Side-chain swaps in a minibinder for a Ruminococcus cyclophilin-like protein

The target was a cyclophilin-like domain-containing protein from Ruminococcus.

Target sequence, possibly a single domain of the protein: MAYEAHLTRADLWVYDKEPITFDEVKALTLPDGFEAVENCTFSDGAVSISLGKCAVYTRPDGVKNFLIFGNGAPSFKILSEEDAKPFIKLAELLGAKVQGDDGEIYTHEGVQWE

Starting minibinder sequence: RYVIEIELRRLAGTRPVTFHLPSLGDVPRAFEILRRLNVFDVDDLEASARELVPDLGSSEGTFVTPDYRIRLREAN

Predicted structure:
């Protein structure tokens, strides 16, 4: 299972009772590289895949990462602190933080535990 | 036409992925696209979906693991 980080206003993302919604993100003036997508779909003409509602971040090199909205706190795949940086900026606009699966907080100053 | 709905069952909720396929033979092609998106750990998902396909001589089916719920149904 891939390691993920979550945008949350709660102390712990797993108990977030008022998760950030797609509509909140859609209403923002989004940071550079982000696009709010109501139905995030990929197709080769015959086969299509839908990830549903996403905030899509495109790096300058064209690589994408996806903040996926489901039933809980929206989340994205994180492999490094570098992956977190654009989402920290987005979280600030929402009065939120970026919290990894294990509870660590990703900030502009680095990873914080507790 | 078929829809594969995959719900990632994590502690805090579900994250659906929906595939729209012309035929069940297109399942590997759908997972190749998903792998390139690098959104999930595709190897476990693809293995589960492939085992579902032979059991779907009928029009729909559901396969559930602790981490996934996979549902196949006709879309149209």

All structures and binding outcomes described here were predicted by computer, and none was measured experimentally.

Step 1. The swap R29F, in the binder's first helix, was computed to be unfavorable. It exchanged a flexible, positively charged side chain for an aromatic ring. Neither version could be placed reliably on the target, so the comparison was uncertain and there were no contacts to explain it. The starting design remained the template.

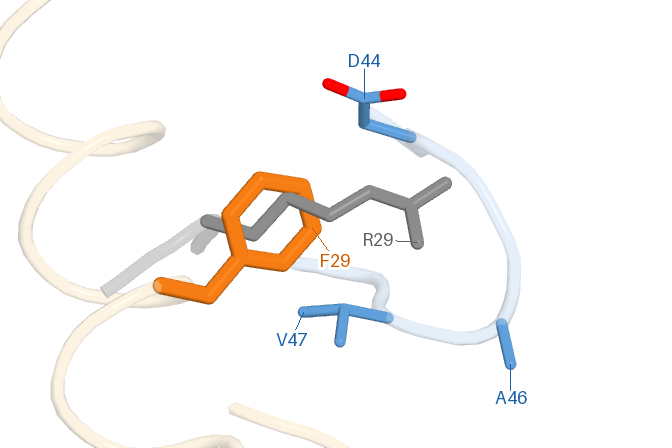
R29F near target D44, A46 and V47, with the old side chain gray, the new one orange and target residues blue. In every panel, a dashed line is a polar contact in that particular model; a bond that most other predictions lack is treated as absent in the text.

Step 2. With T14V in the binder's second strand and R29E in its first helix, predicted affinity increased. A defined binding mode appeared, in which the backbone of binder V14 hydrogen-bonded to target N71. E29 lay near target D44, an unpromising meeting of two negative charges. That made the valine the more plausible source of the gain, although the swaps were not tested separately. Both entered the template.

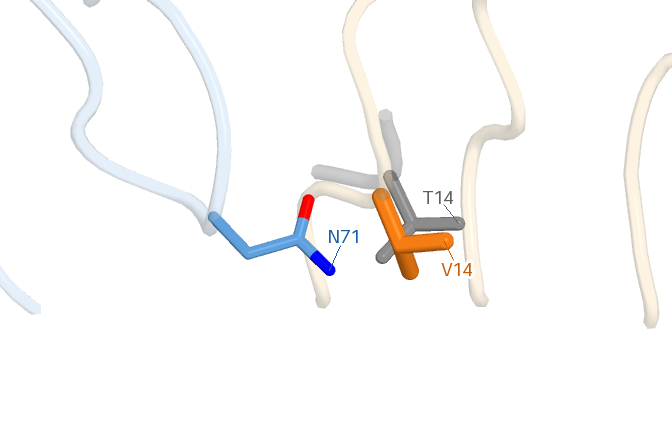
T14V beside target N71.

Step 3. Shortening the new valine, V14A, sent computed binding sharply down. The binding mode became uncertain, and the hydrogen bonds to target N71 could no longer be assigned. Alanine has the same backbone groups, so the effect was probably indirect: branched valine favors an extended strand and may have held those groups in position. Valine was retained.

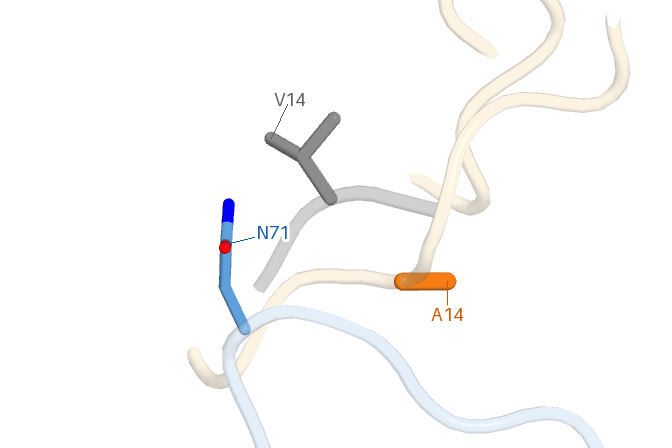
V14A beside target N71.

Step 4. L11D, in the loop before the binder's second strand, was predicted to be harmful. The leucine had rested against target V14, whereas the aspartate variant had no dependable placement. A short, charged side chain is costly to strip of water and probably suited this nonpolar neighbor poorly. The template was unchanged.

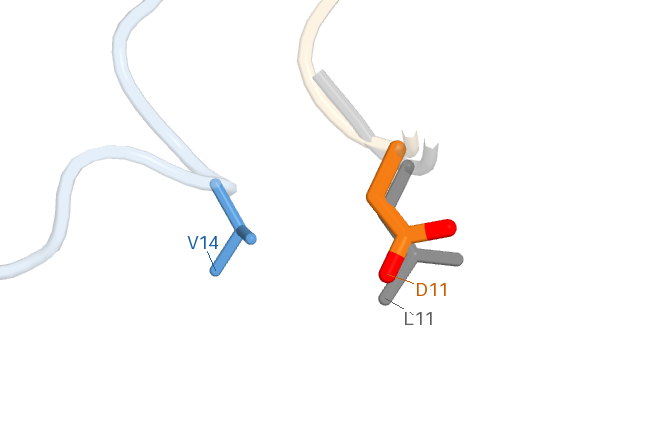
L11D beside target V14.

Step 5. Predicted affinity increased greatly with P16Y, in the binder's second strand. Proline had only grazed target S50 and L51, while tyrosine lay against target G70. Elsewhere, binder E29 and D41 gained contact with target V47 and M1, respectively, and binder V14 gave up one hydrogen bond to target N71. Glycine leaves room for a ring to approach its backbone, and removing proline restores an amide hydrogen and allows a more regular strand. Either effect could have contributed. Y16 joined the template.

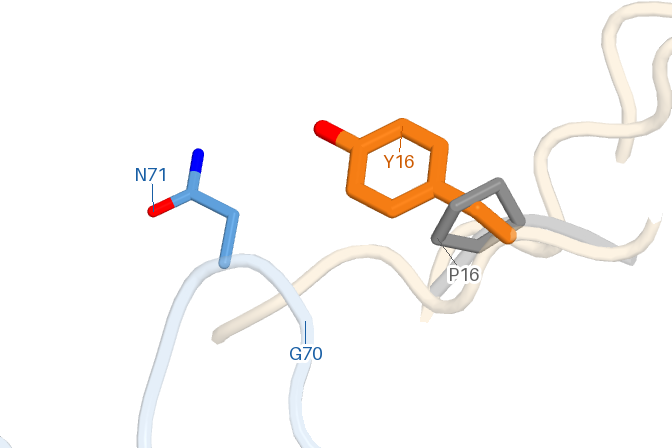
P16Y near target G70 and N71.

Step 6. L21N, at the end of the same strand, was predicted to diminish binding severely. Leucine had made a hydrophobic contact with target V47, and with asparagine no clear binding mode remained. The small polar amide may have been a poor partner for that valine, or may have weakened the binder's own packing. Leucine stayed.

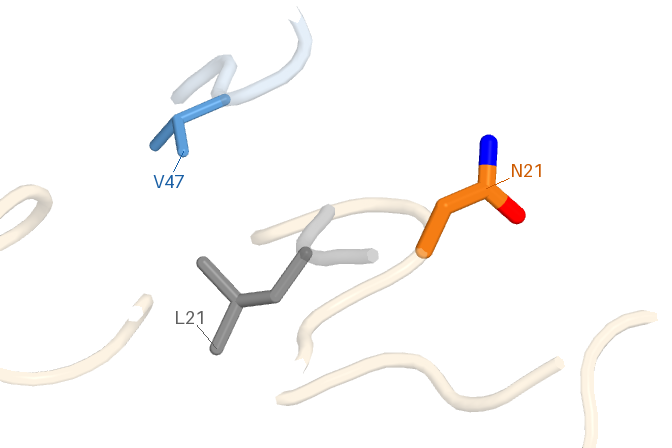
L21N near target V47, with the variant superimposed on the earlier design's pose.

Step 7. Three swaps were made together: F19A in the second strand, D26V in the first helix and N38E in the loop after it. Computed binding went far down, and the complex lost its defined arrangement. In the template, binder F19 had covered target I49, binder D26 had touched target V47, and binder N38 had both leaned on and hydrogen-bonded to target K77. Removing a large ring from a hydrophobic contact was a plausible cause, but no swap could be singled out. None was kept.

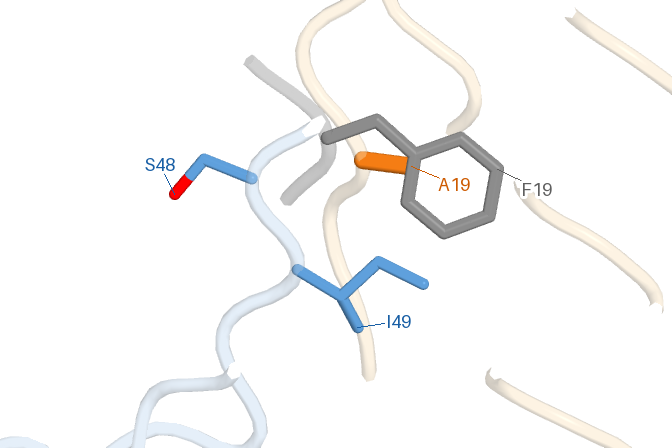
F19A near target S48 and I49.

Step 8. The combination of L11Q in the loop, G13V in the second strand and E29Q in the first helix was predicted to boost binding. L11 had by now been making only glancing contact with target W13, whereas Q11 lay against target W13 and V14. G13 had skimmed target N71 and G72, whereas V13 nestled against target W13, G72 and A73. Q29 kept the contact with target V47 and replaced the apparent repulsion from target D44 with hydrogen bonds to its side chain and backbone. Binder R10 also reached target W13 and D101, while binder A12 and L21 lost their contacts with target V14 and V47, respectively. Added packing and relief of the charge conflict were both reasonable explanations, and all three swaps passed into the template.

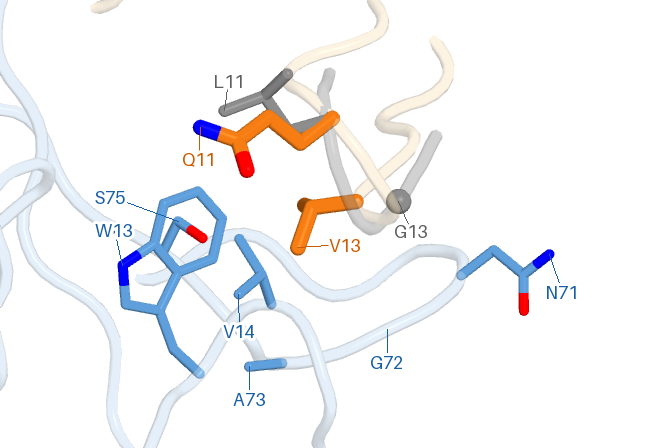
G13V and L11Q among target W13, V14, N71, G72, A73 and S75.

Step 9. I33Y, in the first helix, was computed to be strongly unfavorable. Isoleucine had sat against target D44 and I49, and tyrosine extended this contact to F42 and S43. Binder L21 regained target V47, but binder R10 lost target W13 and D101, and binder L37 lost target F66. The larger ring may have shifted the binder, buying local contact at the expense of fit elsewhere. Isoleucine was kept.

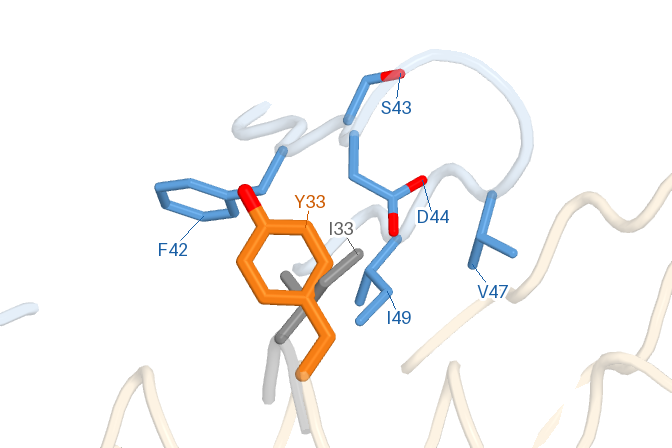
I33Y among target F42, S43, D44, V47 and I49.

Step 10. Predicted affinity decreased steeply with N38L, in the loop after the first helix, and Y68E, in the fourth strand. Leucine could not reproduce the asparagine's hydrogen bond to target K77 and scarcely reached that residue. Binder R10 also lost its packing against target D101, although binder L21 recovered target V47. Binder position 68 had no consistent target contact as either residue, so any effect there probably arose through the binder's fold. The two explanations could not be separated, and both swaps were dropped.

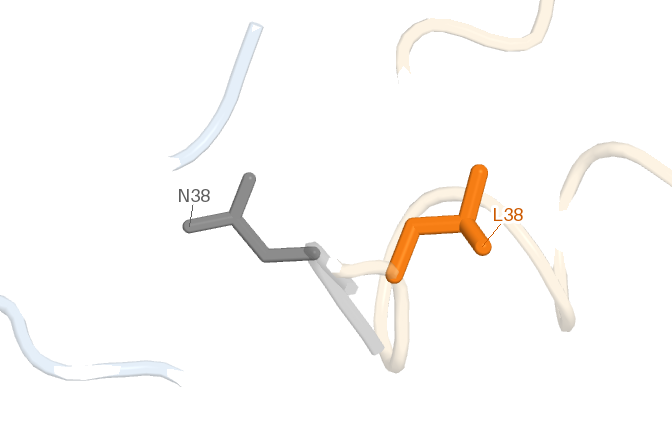
N38L, with the old binder superimposed on the new pose and no target residue near enough to be drawn.

Step 11. Pairing H20E in the second strand with I33Y in the first helix was predicted to be harmful. Glutamate preserved the histidine's backbone hydrogen bond with target S48. Y33 again spread over target F42, S43, D44 and I49, and binder L21 again met target V47. Binder L37 lost target F66, as it had with I33Y alone, and binder Q29 lost its bond to the backbone of target D44. The penalty was milder than in step 9, for reasons the contacts did not reveal. The template stood.

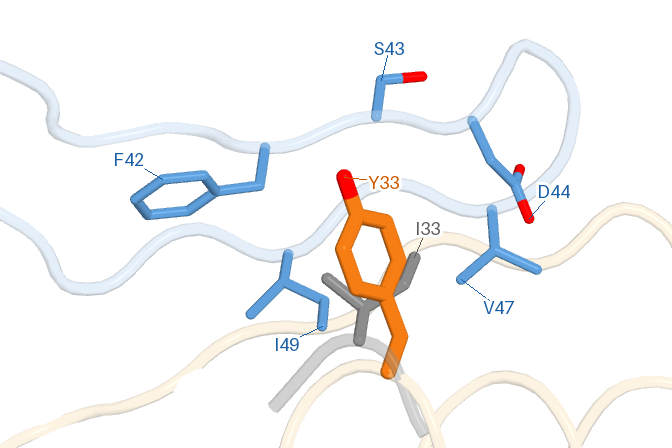
I33Y, made together with H20E, among target F42, S43, D44, V47 and I49.

Step 12. F19L, in the second strand, was predicted to be harmless, leaving computed binding about level. Leucine covered target I49 as phenylalanine had. Around it, binder I33 gained target V47, binder L34 lost target I49, and binder N38 traded packing against target K77 for a backbone hydrogen bond. A sizable hydrophobic group therefore seemed sufficient here, aromatic or not. With no gain, the template kept F19.

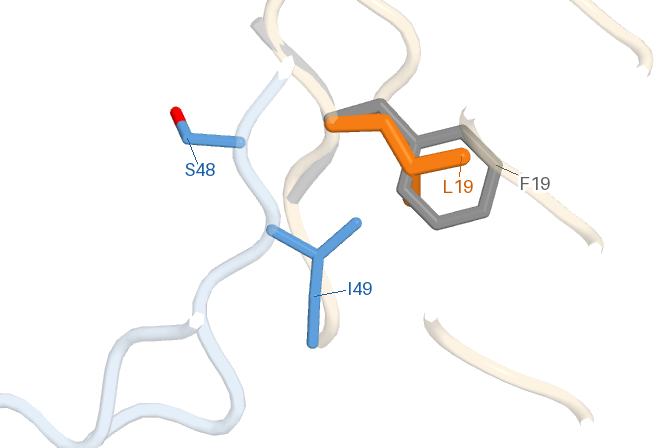
F19L near target S48 and I49.

Step 13. Computed binding went down with Q29K and L34I in the first helix and D41E in the following loop. K29 formed a salt bridge with target D44 in place of the glutamine's hydrogen bonds and still touched target V47. I34 preserved the contact with target I49, and E41 added a hydrogen bond to the backbone of target M1. Binder P22 and N38 also gained interactions, while binder R10 lost its packing against target D101. These mostly attractive changes did not explain the decline, though isoleucine is less suited to a helix than leucine. All three swaps were set aside.

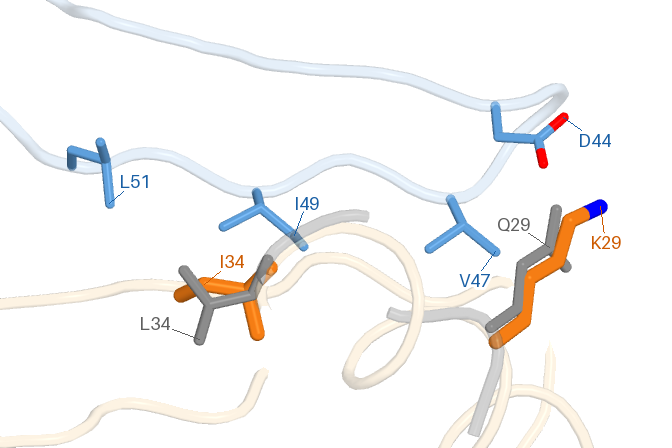
Q29K and L34I near target D44, V47, I49 and L51.

Step 14. R15F and F19L, both in the second strand, were together predicted to diminish binding. Arginine had formed a salt bridge with target E4 and lain against target I68. Phenylalanine touched target I68, F69, G70 and S75 but could not pair with the acid, while L19 still covered target I49. Binder V14 and I33 gained interactions, but binder R10 lost its hold on target A2, W13 and D101. Because F19L alone had been neutral, R15F was the likely cause, suggesting that charge pairing mattered more here than extra nonpolar surface. Neither swap was adopted.

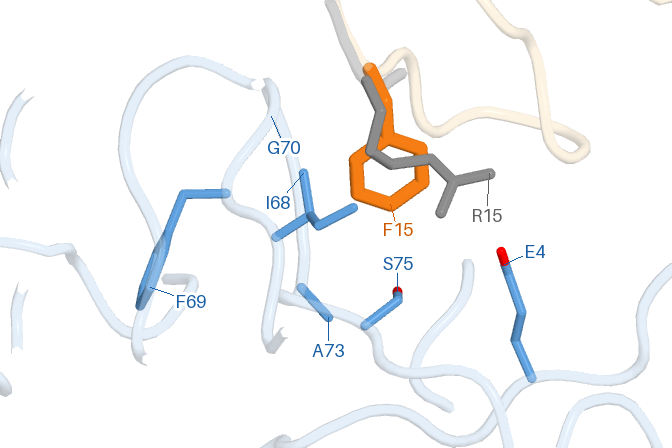
R15F among target E4, I68, F69, G70, A73 and S75.

Step 15. P22L, in the loop after the second strand, was computed to be unfavorable. Leucine kept the proline's contact with target A46 and added a backbone hydrogen bond to it. Binder L21 and I33 gained target V47, while binder L34 lost target I49. The contacts offered no clear reason for the decline, though proline may have usefully stiffened the loop. It stayed in the template.

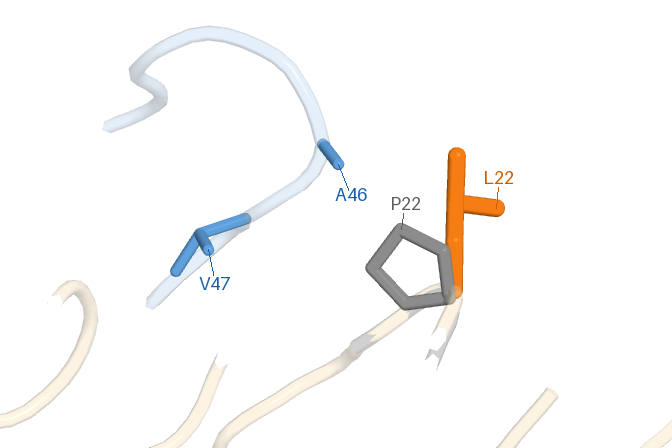
P22L near target A46 and V47.

Step 16. Q11L in the loop and Q29R in the first helix left predicted affinity essentially unchanged. Leucine lay against target W13 and V14 just as glutamine had. Arginine replaced the hydrogen bonds to target D44 with a salt bridge and kept the contact with target V47. Binder L21 and I33 picked up target V47 and S43, respectively. Since both swaps restored starting residues, the gain in step 8 probably owed more to G13V, the removal of E29, or both, than to the glutamines themselves. The template was retained.

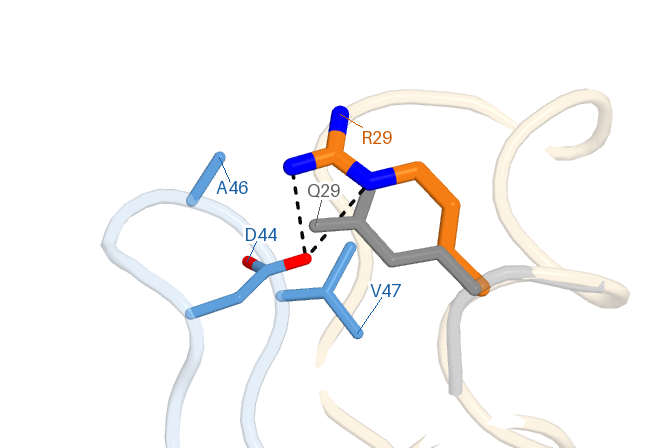
Q29R near target D44, A46 and V47.

The best design overall was the template from step 8, which differed from the start by L11Q, G13V, T14V, P16Y and R29Q. Its computed binding was far higher, and its interface was predicted with confidence.

Final minibinder sequence: RYVIEIELRRQAVVRYVTFHLPSLGDVPQAFEILRRLNVFDVDDLEASARELVPDLGSSEGTFVTPDYRIRLREAN

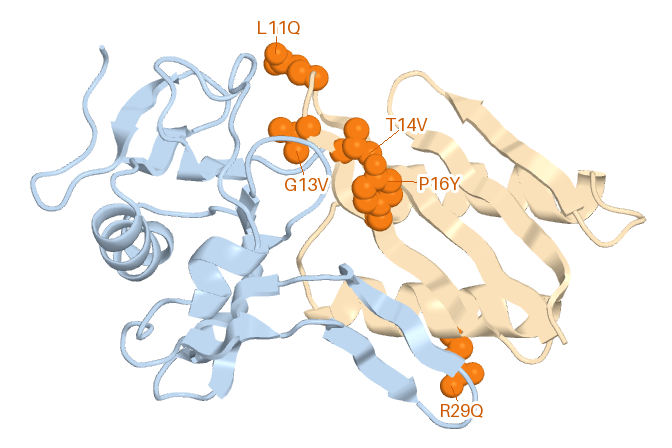
The whole final complex, with the target pale blue, the binder pale orange and the side chains that differ from the start as orange spheres.

The predictions favored a binder whose second strand paired with the target's backbone, through bonds from binder V14, T18 and H20 to target N71, S50 and S48, respectively. Along that strand they favored valine at 13 and 14, tyrosine at 16 and a substantial hydrophobic residue, phenylalanine or leucine, at 19. Leucine at 21 and proline at 22 were preferred to their replacements. Binder I33, L34, L37, V39 and F40 lay across the target's nonpolar surface of F42, I49, L51, F66 and I68, although of these only position 33 was varied alone.

Around this core, the modelled interface paired the target's charged residues with complementary partners. Binder R10 and R15 met target E4, R10 also met target D101, and binder N38 hydrogen-bonded to target K77. Glutamine or arginine at binder position 29 suited target D44, and glutamine or leucine at 11 suited target W13 and V14. The predictions disfavored aspartate at 11, alanine at 14, asparagine at 21, leucine at 22, tyrosine at 33 and probably phenylalanine at 15, and an acid facing target D44 appeared best avoided. Above all, they favored preserving the fit of the whole interface over adding contacts at any one position.